# Shaping a minibinder against an Endomicrobium DUF721 protein

Our target was a DUF721 domain-containing protein from Endomicrobium.

Target sequence: MSWTRSEEIISLLKKNLGLDEDFFTIRKIWEKEIGIGGTEIYGYKSGTIFVQTQSSAASFELTARKKEIIKKLNQYIGSSKIKNIKVKIK

Starting binder: SRKEEIKRFKLGLKEVKKLFRKFKKLERKNLGSKSNRKFYRIYSNRYKRLIKIIKKIIKALENAD

Predicted structure:
Amino acid sequence: MSWTRSEEIISLLKKNLGLDEDFFTIRKIWEKEIGIGGTEIYGYKSGTIFVQTQSSAASFELTARKKEIIKKLNQYIGSSKIKNIKVKIK
Amino acid sequence: SRKEEIKRFKLGLKEVKKLFRKFKKLERKNLGSKSNRKFYRIYSNRYKRLIKIIKKIIKALENAD
Repeated sequence: MSWTRSEEIISLLKKNLGLDEDFFTIRKIWEKEIGIGGTEIYGYKSGTIFVQTQSSAASFELTARKKEIIKKLNQYIGSSKIKNIKVKIK
Repeated sequence: SRKEEIKRFKLGLKEVKKLFRKFKKLERKNLGSKSNRKFYRIYSNRYKRLIKIIKKIIKALENAD
């Protein structure tokens, strides 16, 4: 890969500021393929997906299936960038 | 060259501004959830800070000999 100095600097700044470009891609895959009702991704930072829900059942299902879901999402994006899911009840 | 490097930073700045506007729009659309607005505001503020840094880099390159 051959990057110009400007592209390398901007990429480093994005990482230092927590600005992963995969947020919109992960959000689309979540909505289309994971389909756990009543859940919404509201953030992605440093390999962690932030999910909110009003349902204790959805929160429990997400927590119980966390490793499976991470593996599936990484398979869809073709990497191992996703490390964790954090769930909150809103 | 420095002129080409400045041009590439300006192109990168344009793309970062586009992402800033996307996150600002998401912040505005989440009026029913304080947590969602706060989270999207954090992202838009990070892009705003990145914009400021890139602008400073461009200015420094334009002023250097």

Nothing was measured in a lab: every structure and every verdict came from computer prediction.

## Aromatic residues on the second helix

We began with p.Tyr47Phe, and this form of the binder was predicted to grip the target less tightly. The mutation took a hydroxyl off the binder's second helix. Neither version could be placed reliably on the target, so contacts offered no explanation, and the starting design remained the current lead.

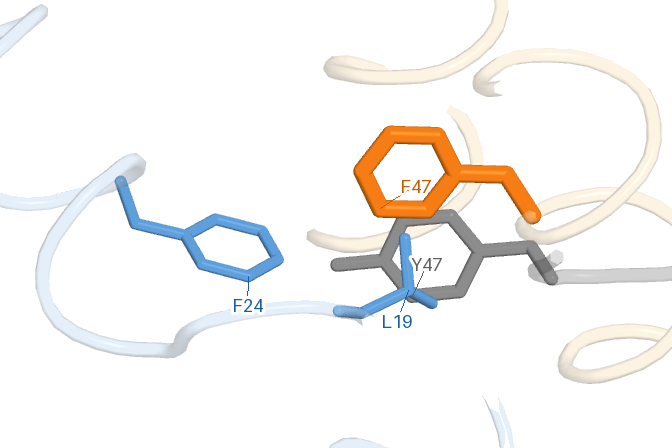
Here is p.Tyr47Phe, with the old side chain gray, the new one orange, and target Leu19 and Phe24 blue. Throughout, dashed lines are the polar contacts of just the one model drawn; only those that persist from model to model count as bonds in the text.

With p.Tyr40Trp in trial 2, recognition was expected to continue about unaltered. The ring was larger, but the binder's placement remained uncertain, and the mutation was not kept.

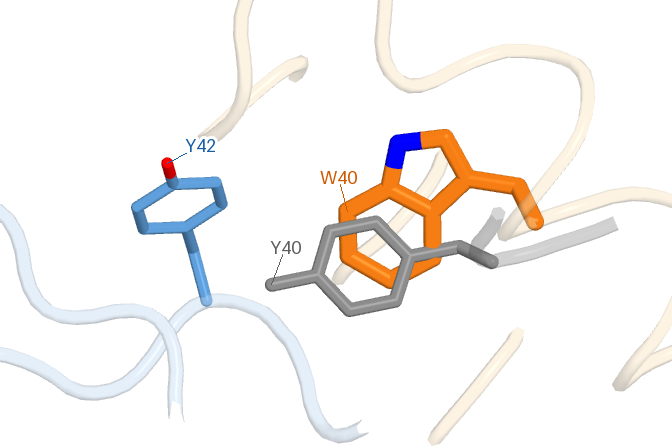
An overlay shows p.Tyr40Trp with target Tyr42.

After p.Asn36Asp + p.Tyr43Phe in trial 3, the modelled binder held on far more tightly than the current lead. Now we had a defined interface. Binder Asp36 formed a salt bridge with target Arg27, and binder Phe43 settled against target Leu19, Asp20, Phe23 and Phe24. That largely greasy patch may have preferred a ring without a hydroxyl, but we could not divide the credit. Both mutations were carried forward.

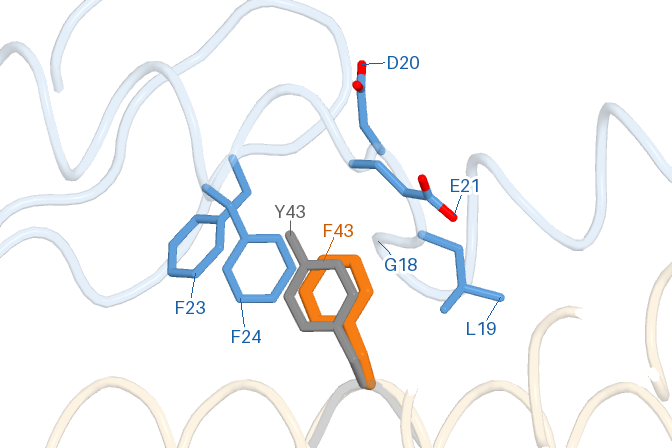
An overlay shows p.Tyr43Phe among target Leu19, Asp20, Phe23 and Phe24.

## Around the target's arginines and hydrophobic surface

Trial 4's p.Glu5Lys form was predicted to grip less tightly and was dropped. Glu5, on the binder's first helix, had made a salt bridge with target Arg5, whereas lysine only grazed target Ser6. Reversing the charge probably traded attraction for repulsion.

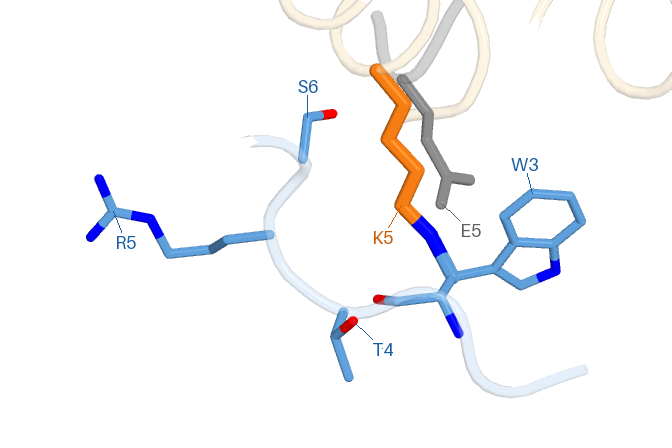
Here is p.Glu5Lys beside target Arg5 and Ser6.

With p.Phe39Gly in trial 5, predicted recognition improved greatly, and this became the current lead. Binder Phe39 had rested against target Phe23, Phe24, Arg27 and Tyr42; glycine merely brushed the first three.

Why might losing a ring have helped? Nearby, binder Ser35 gained hydrogen bonds to target Arg27 and Glu31, and binder Ile42 reached target Phe23. In exchange, binder Lys22 and Asp36 lost their respective salt bridges to target Glu21 and Arg27, and binder Arg46 lost its hydrogen bond to the backbone of target Leu17. Perhaps the bulky ring had kept the second helix from seating well.

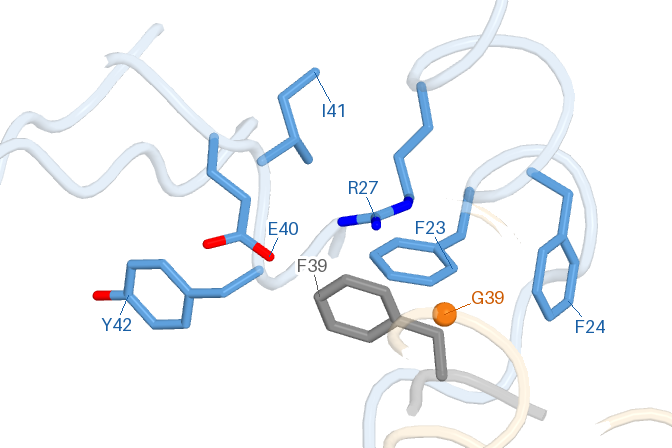
Here is p.Phe39Gly facing target Phe23, Phe24, Arg27 and Tyr42.

After p.Leu50Phe in trial 6, the binder was computed to hold on far more loosely than the current lead. Leu50, farther along its second helix, had nestled against target Leu13, Lys14 and Leu17. With phenylalanine no dependable arrangement emerged, possibly because the rigid ring did not fit. Leucine stayed.

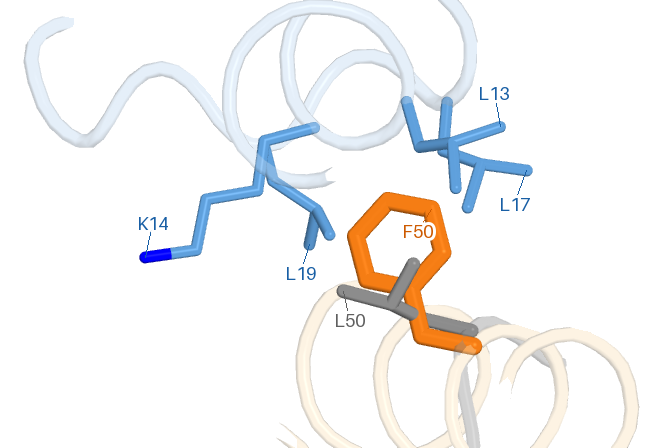
An overlay shows p.Leu50Phe with target Leu13, Lys14 and Leu17.

Trial 7's p.Phe23Tyr + p.Ile53Arg form was predicted to grip far less tightly and was discarded. Binder Phe23 and Ile53 had touched target Phe24 and Leu13, respectively. The binder now sat differently, its Tyr23 hydrogen-bonding to target Glu40 and its Arg53 lying against target Leu17. Added polarity at either hydrophobic contact could have caused the shift.

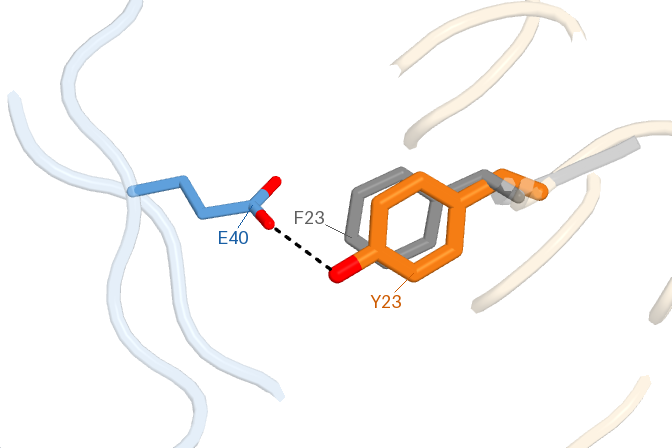
An overlay shows p.Phe23Tyr with target Glu40.

With p.Glu5Asp + p.Ser35His in trial 8, predicted recognition deteriorated sharply, and the binder's placement became uncertain. In the current lead, Glu5 only skimmed target Arg5, while Ser35 hydrogen-bonded to target Arg27 and Glu31. That made the bulky histidine the likelier culprit, though it was not tested alone. Neither mutation was kept.

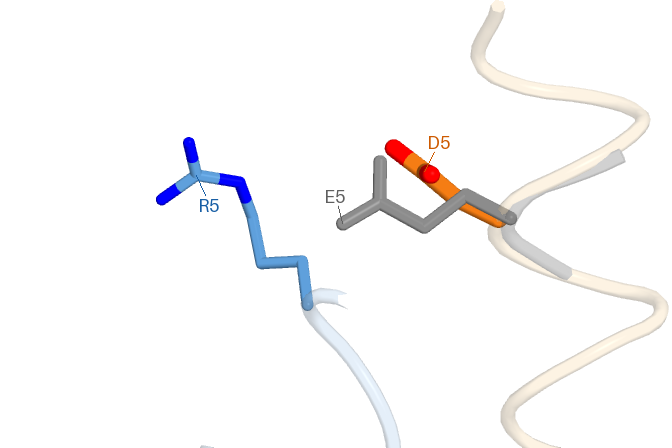
An overlay shows p.Glu5Asp with target Arg5.

## The binder's loop and flanking helices

After p.Lys29Glu in trial 9, the modelled binder held on about as tightly as the current lead, which stayed in place. Neither residue at this loop position made lasting contact with the target, probably explaining why the charge mattered little.

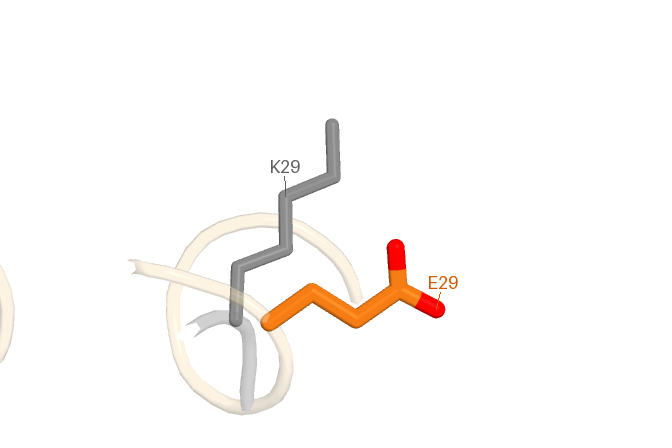
Here is p.Lys29Glu, with no target residue close enough to draw.

Trial 10's p.Tyr40Asp form was predicted to grip far less tightly and was dropped. Binder Tyr40 had leaned on target Phe24, and with aspartate no clear docking remained. A short, charged side chain was presumably a poor partner for that ring.

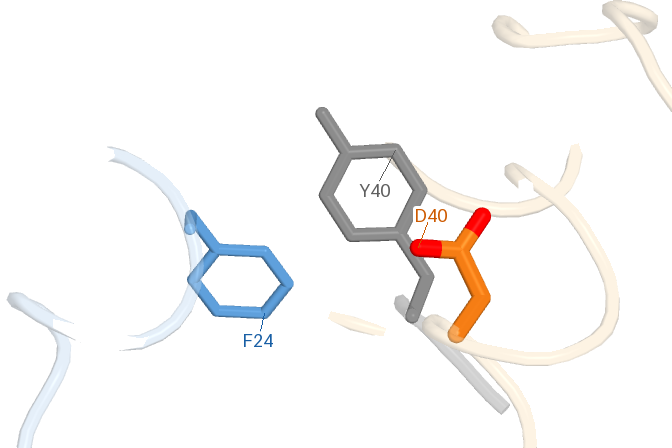
An overlay shows p.Tyr40Asp with target Phe24.

With p.Lys7Arg in trial 11, recognition was expected to continue essentially unaltered. This first-helix position kept its positive charge and had no consistent target partner either way. The current lead stood.

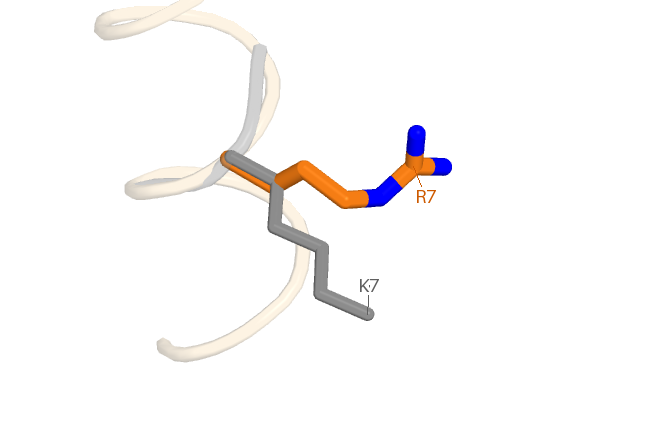
Here is p.Lys7Arg, with no target residue in drawing range.

After p.Gly12Leu in trial 12, the binder was computed to hold on far more loosely than the current lead. Gly12, on its first helix, had just reached target Ile10, and leucine left the complex poorly defined. There may have been no room for a large side chain, even a hydrophobic one. Glycine stayed.

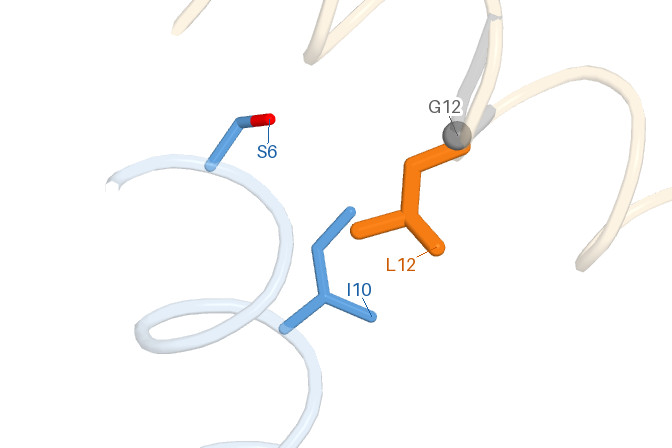
An overlay shows p.Gly12Leu with target Ser6 and Ile10.

Trial 13's p.Tyr40Phe form was predicted to grip far less tightly and was discarded. It still offered a ring to target Phe24, yet could not be placed reliably. The hydroxyl apparently mattered, although the contacts did not show why. Tryptophan's earlier neutrality told us little, since that binder had no settled interface to lose.

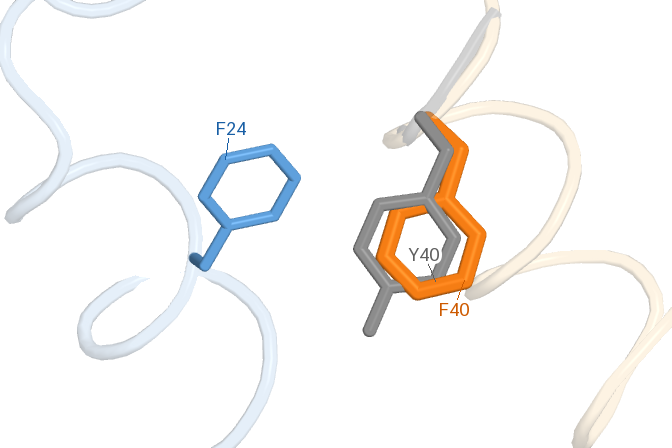
An overlay shows p.Tyr40Phe with target Phe24.

## Facing the target's helices, from Ser6 to Glu31

With p.Phe9His + p.Ile53Leu in trial 14, predicted recognition deteriorated greatly. Binder Phe9 had covered target Ser6, Ile9 and Ile10, and binder Ile53 had met target Leu13; the variant found no convincing position. The more polar ring, the altered branching or both could have been responsible. Neither mutation was kept.

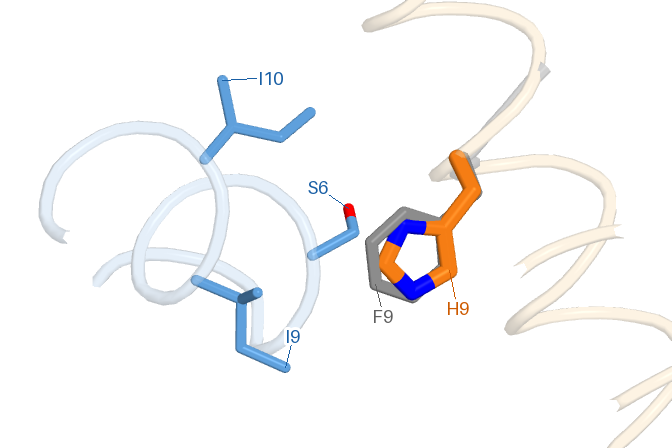
An overlay shows p.Phe9His with target Ser6, Ile9 and Ile10.

After p.Ser35Lys + p.Arg37Ser in trial 15, the modelled binder held on far more loosely than the current lead, and the pair was dropped. Binder Lys35 kept its backbone hydrogen bond to target Arg27 but replaced serine's other hydrogen bonds with a salt bridge to target Glu31. Binder Asp36 regained its bridge to target Arg27, while binder Ile42 lost target Phe23. Binder position 37 had no steady partner before or after. The new charge pairs apparently could not make up for the losses.

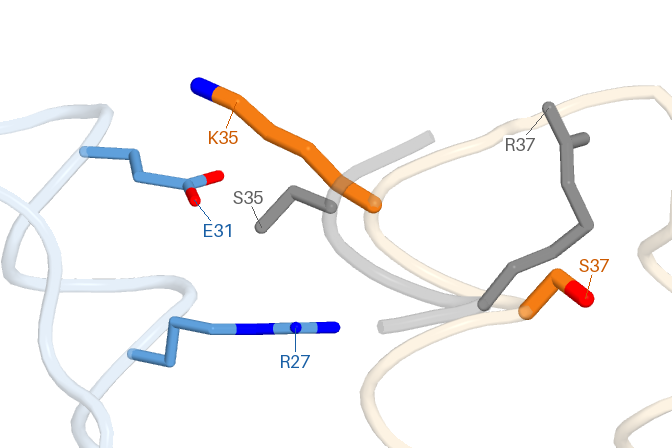
Here is p.Ser35Lys + p.Arg37Ser with target Arg27 and Glu31.

Trial 16's p.Phe9Lys form was predicted to grip far less tightly, and its docking was uncertain. A flexible, charged chain probably could not replace the ring against target Ile9 and Ile10. Phenylalanine stayed.

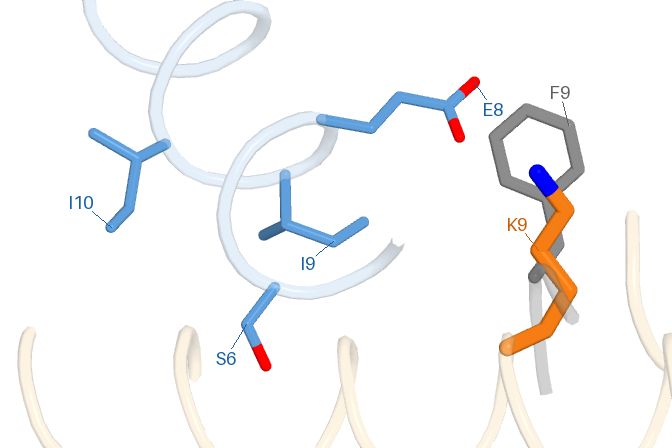
Here is p.Phe9Lys beside target Ser6, Glu8, Ile9 and Ile10.

With p.Arg8Gln + p.Phe9Tyr in trial 17, recognition was expected to continue much as before, and the current lead stood. Binder Gln8, like arginine, only brushed target Thr4 and Ser6. Binder Tyr9 still covered target Ser6, Ile9 and Ile10, suggesting that this site accepted a hydroxyl if the ring remained.

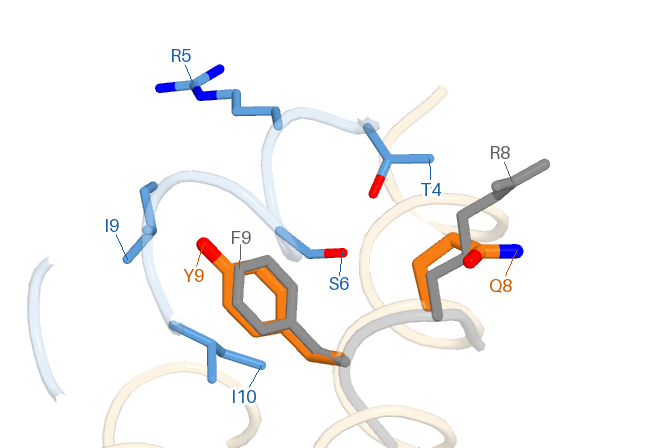
Here is p.Arg8Gln + p.Phe9Tyr with target Thr4, Ser6, Ile9 and Ile10.

After p.Ser35Leu + p.Tyr47Leu in trial 18, the binder was computed to hold on far more loosely than the current lead. Binder Leu35 lay against target Arg27, Lys28 and Glu31, keeping the backbone hydrogen bond but losing those of serine's side chain. Binder Leu47 retained tyrosine's contact with target Leu19 but not with Lys14. Either loss could have mattered, and both mutations were dropped.

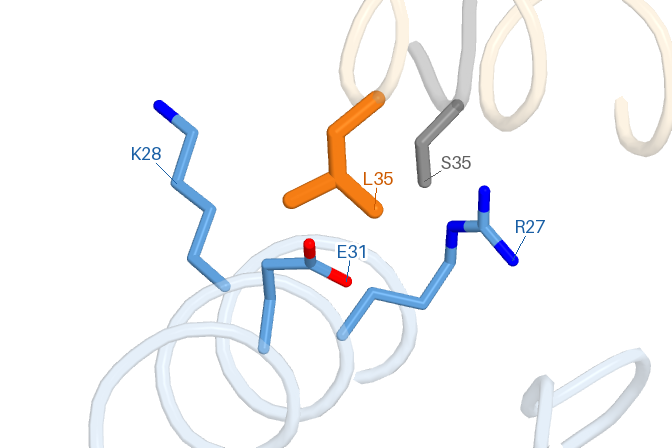
Here is p.Ser35Leu beside target Arg27, Lys28 and Glu31.

Trial 19's p.Tyr47Ile + p.Leu50Phe form was predicted to grip far less tightly and was discarded. The original residues had together covered target Leu13, Lys14, Leu17 and Leu19; the variant had no reliable placement. Since p.Leu50Phe alone had done similar damage, we could not judge the isoleucine.

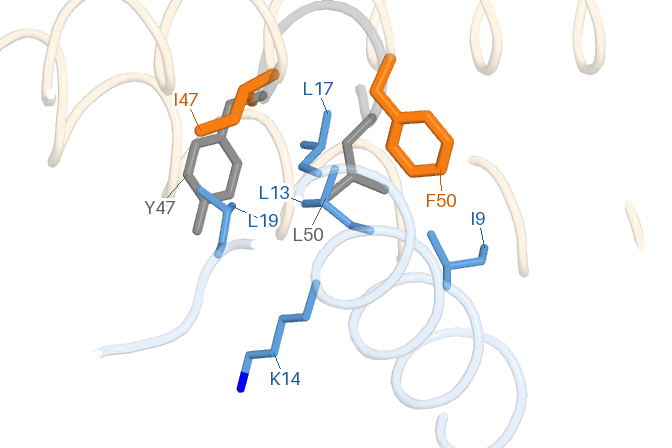
An overlay shows p.Tyr47Ile + p.Leu50Phe with target Leu13, Lys14, Leu17 and Leu19.

## The interface as a whole

The best design carried p.Asn36Asp + p.Phe39Gly + p.Tyr43Phe and was predicted to bind far better than the start, through a confidently modelled interface.

Final binder: SRKEEIKRFKLGLKEVKKLFRKFKKLERKNLGSKSDRKGYRIFSNRYKRLIKIIKKIIKALENAD

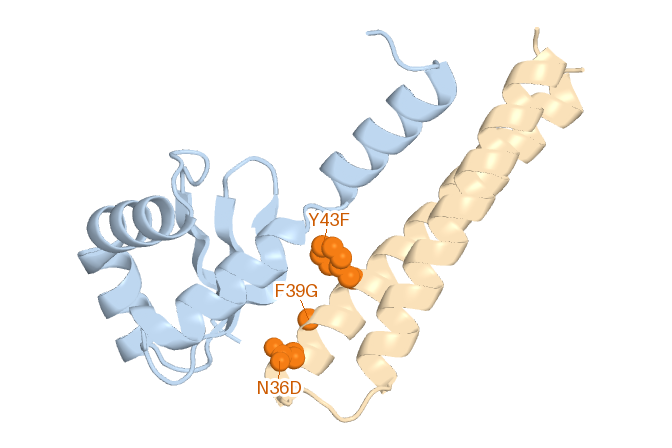
The whole final complex shows the target pale blue, the binder pale orange, and the side chains changed from the start as orange spheres.

So what did this target want? The predictions favored a hydrophobic face on the binder's second helix: Tyr40, Ile42 and Phe43 around target Phe23 and Phe24, then Tyr47, Leu50, Ile53 and Ile54 along the target stretch from Ile10 to Leu19. From the first helix, binder Phe23 joined in against target Phe24, and phenylalanine or tyrosine at binder position 9 covered target Ile9 and Ile10.

Polar contacts completed the favored design. Binder Ser35 hydrogen-bonded to target Arg27 and Glu31, binder Lys38 paired with target Glu40, and binder Arg46 reached the target backbone at Gly18 and Tyr42.

The predictions also favored leaving room, with glycine at binder positions 12 and 39. They disfavored bulk there, phenylalanine at 50, lysine at 5 or 9, and aspartate or even phenylalanine at 40. Every larger replacement for binder Ser35 fared poorly too, though always alongside another mutation.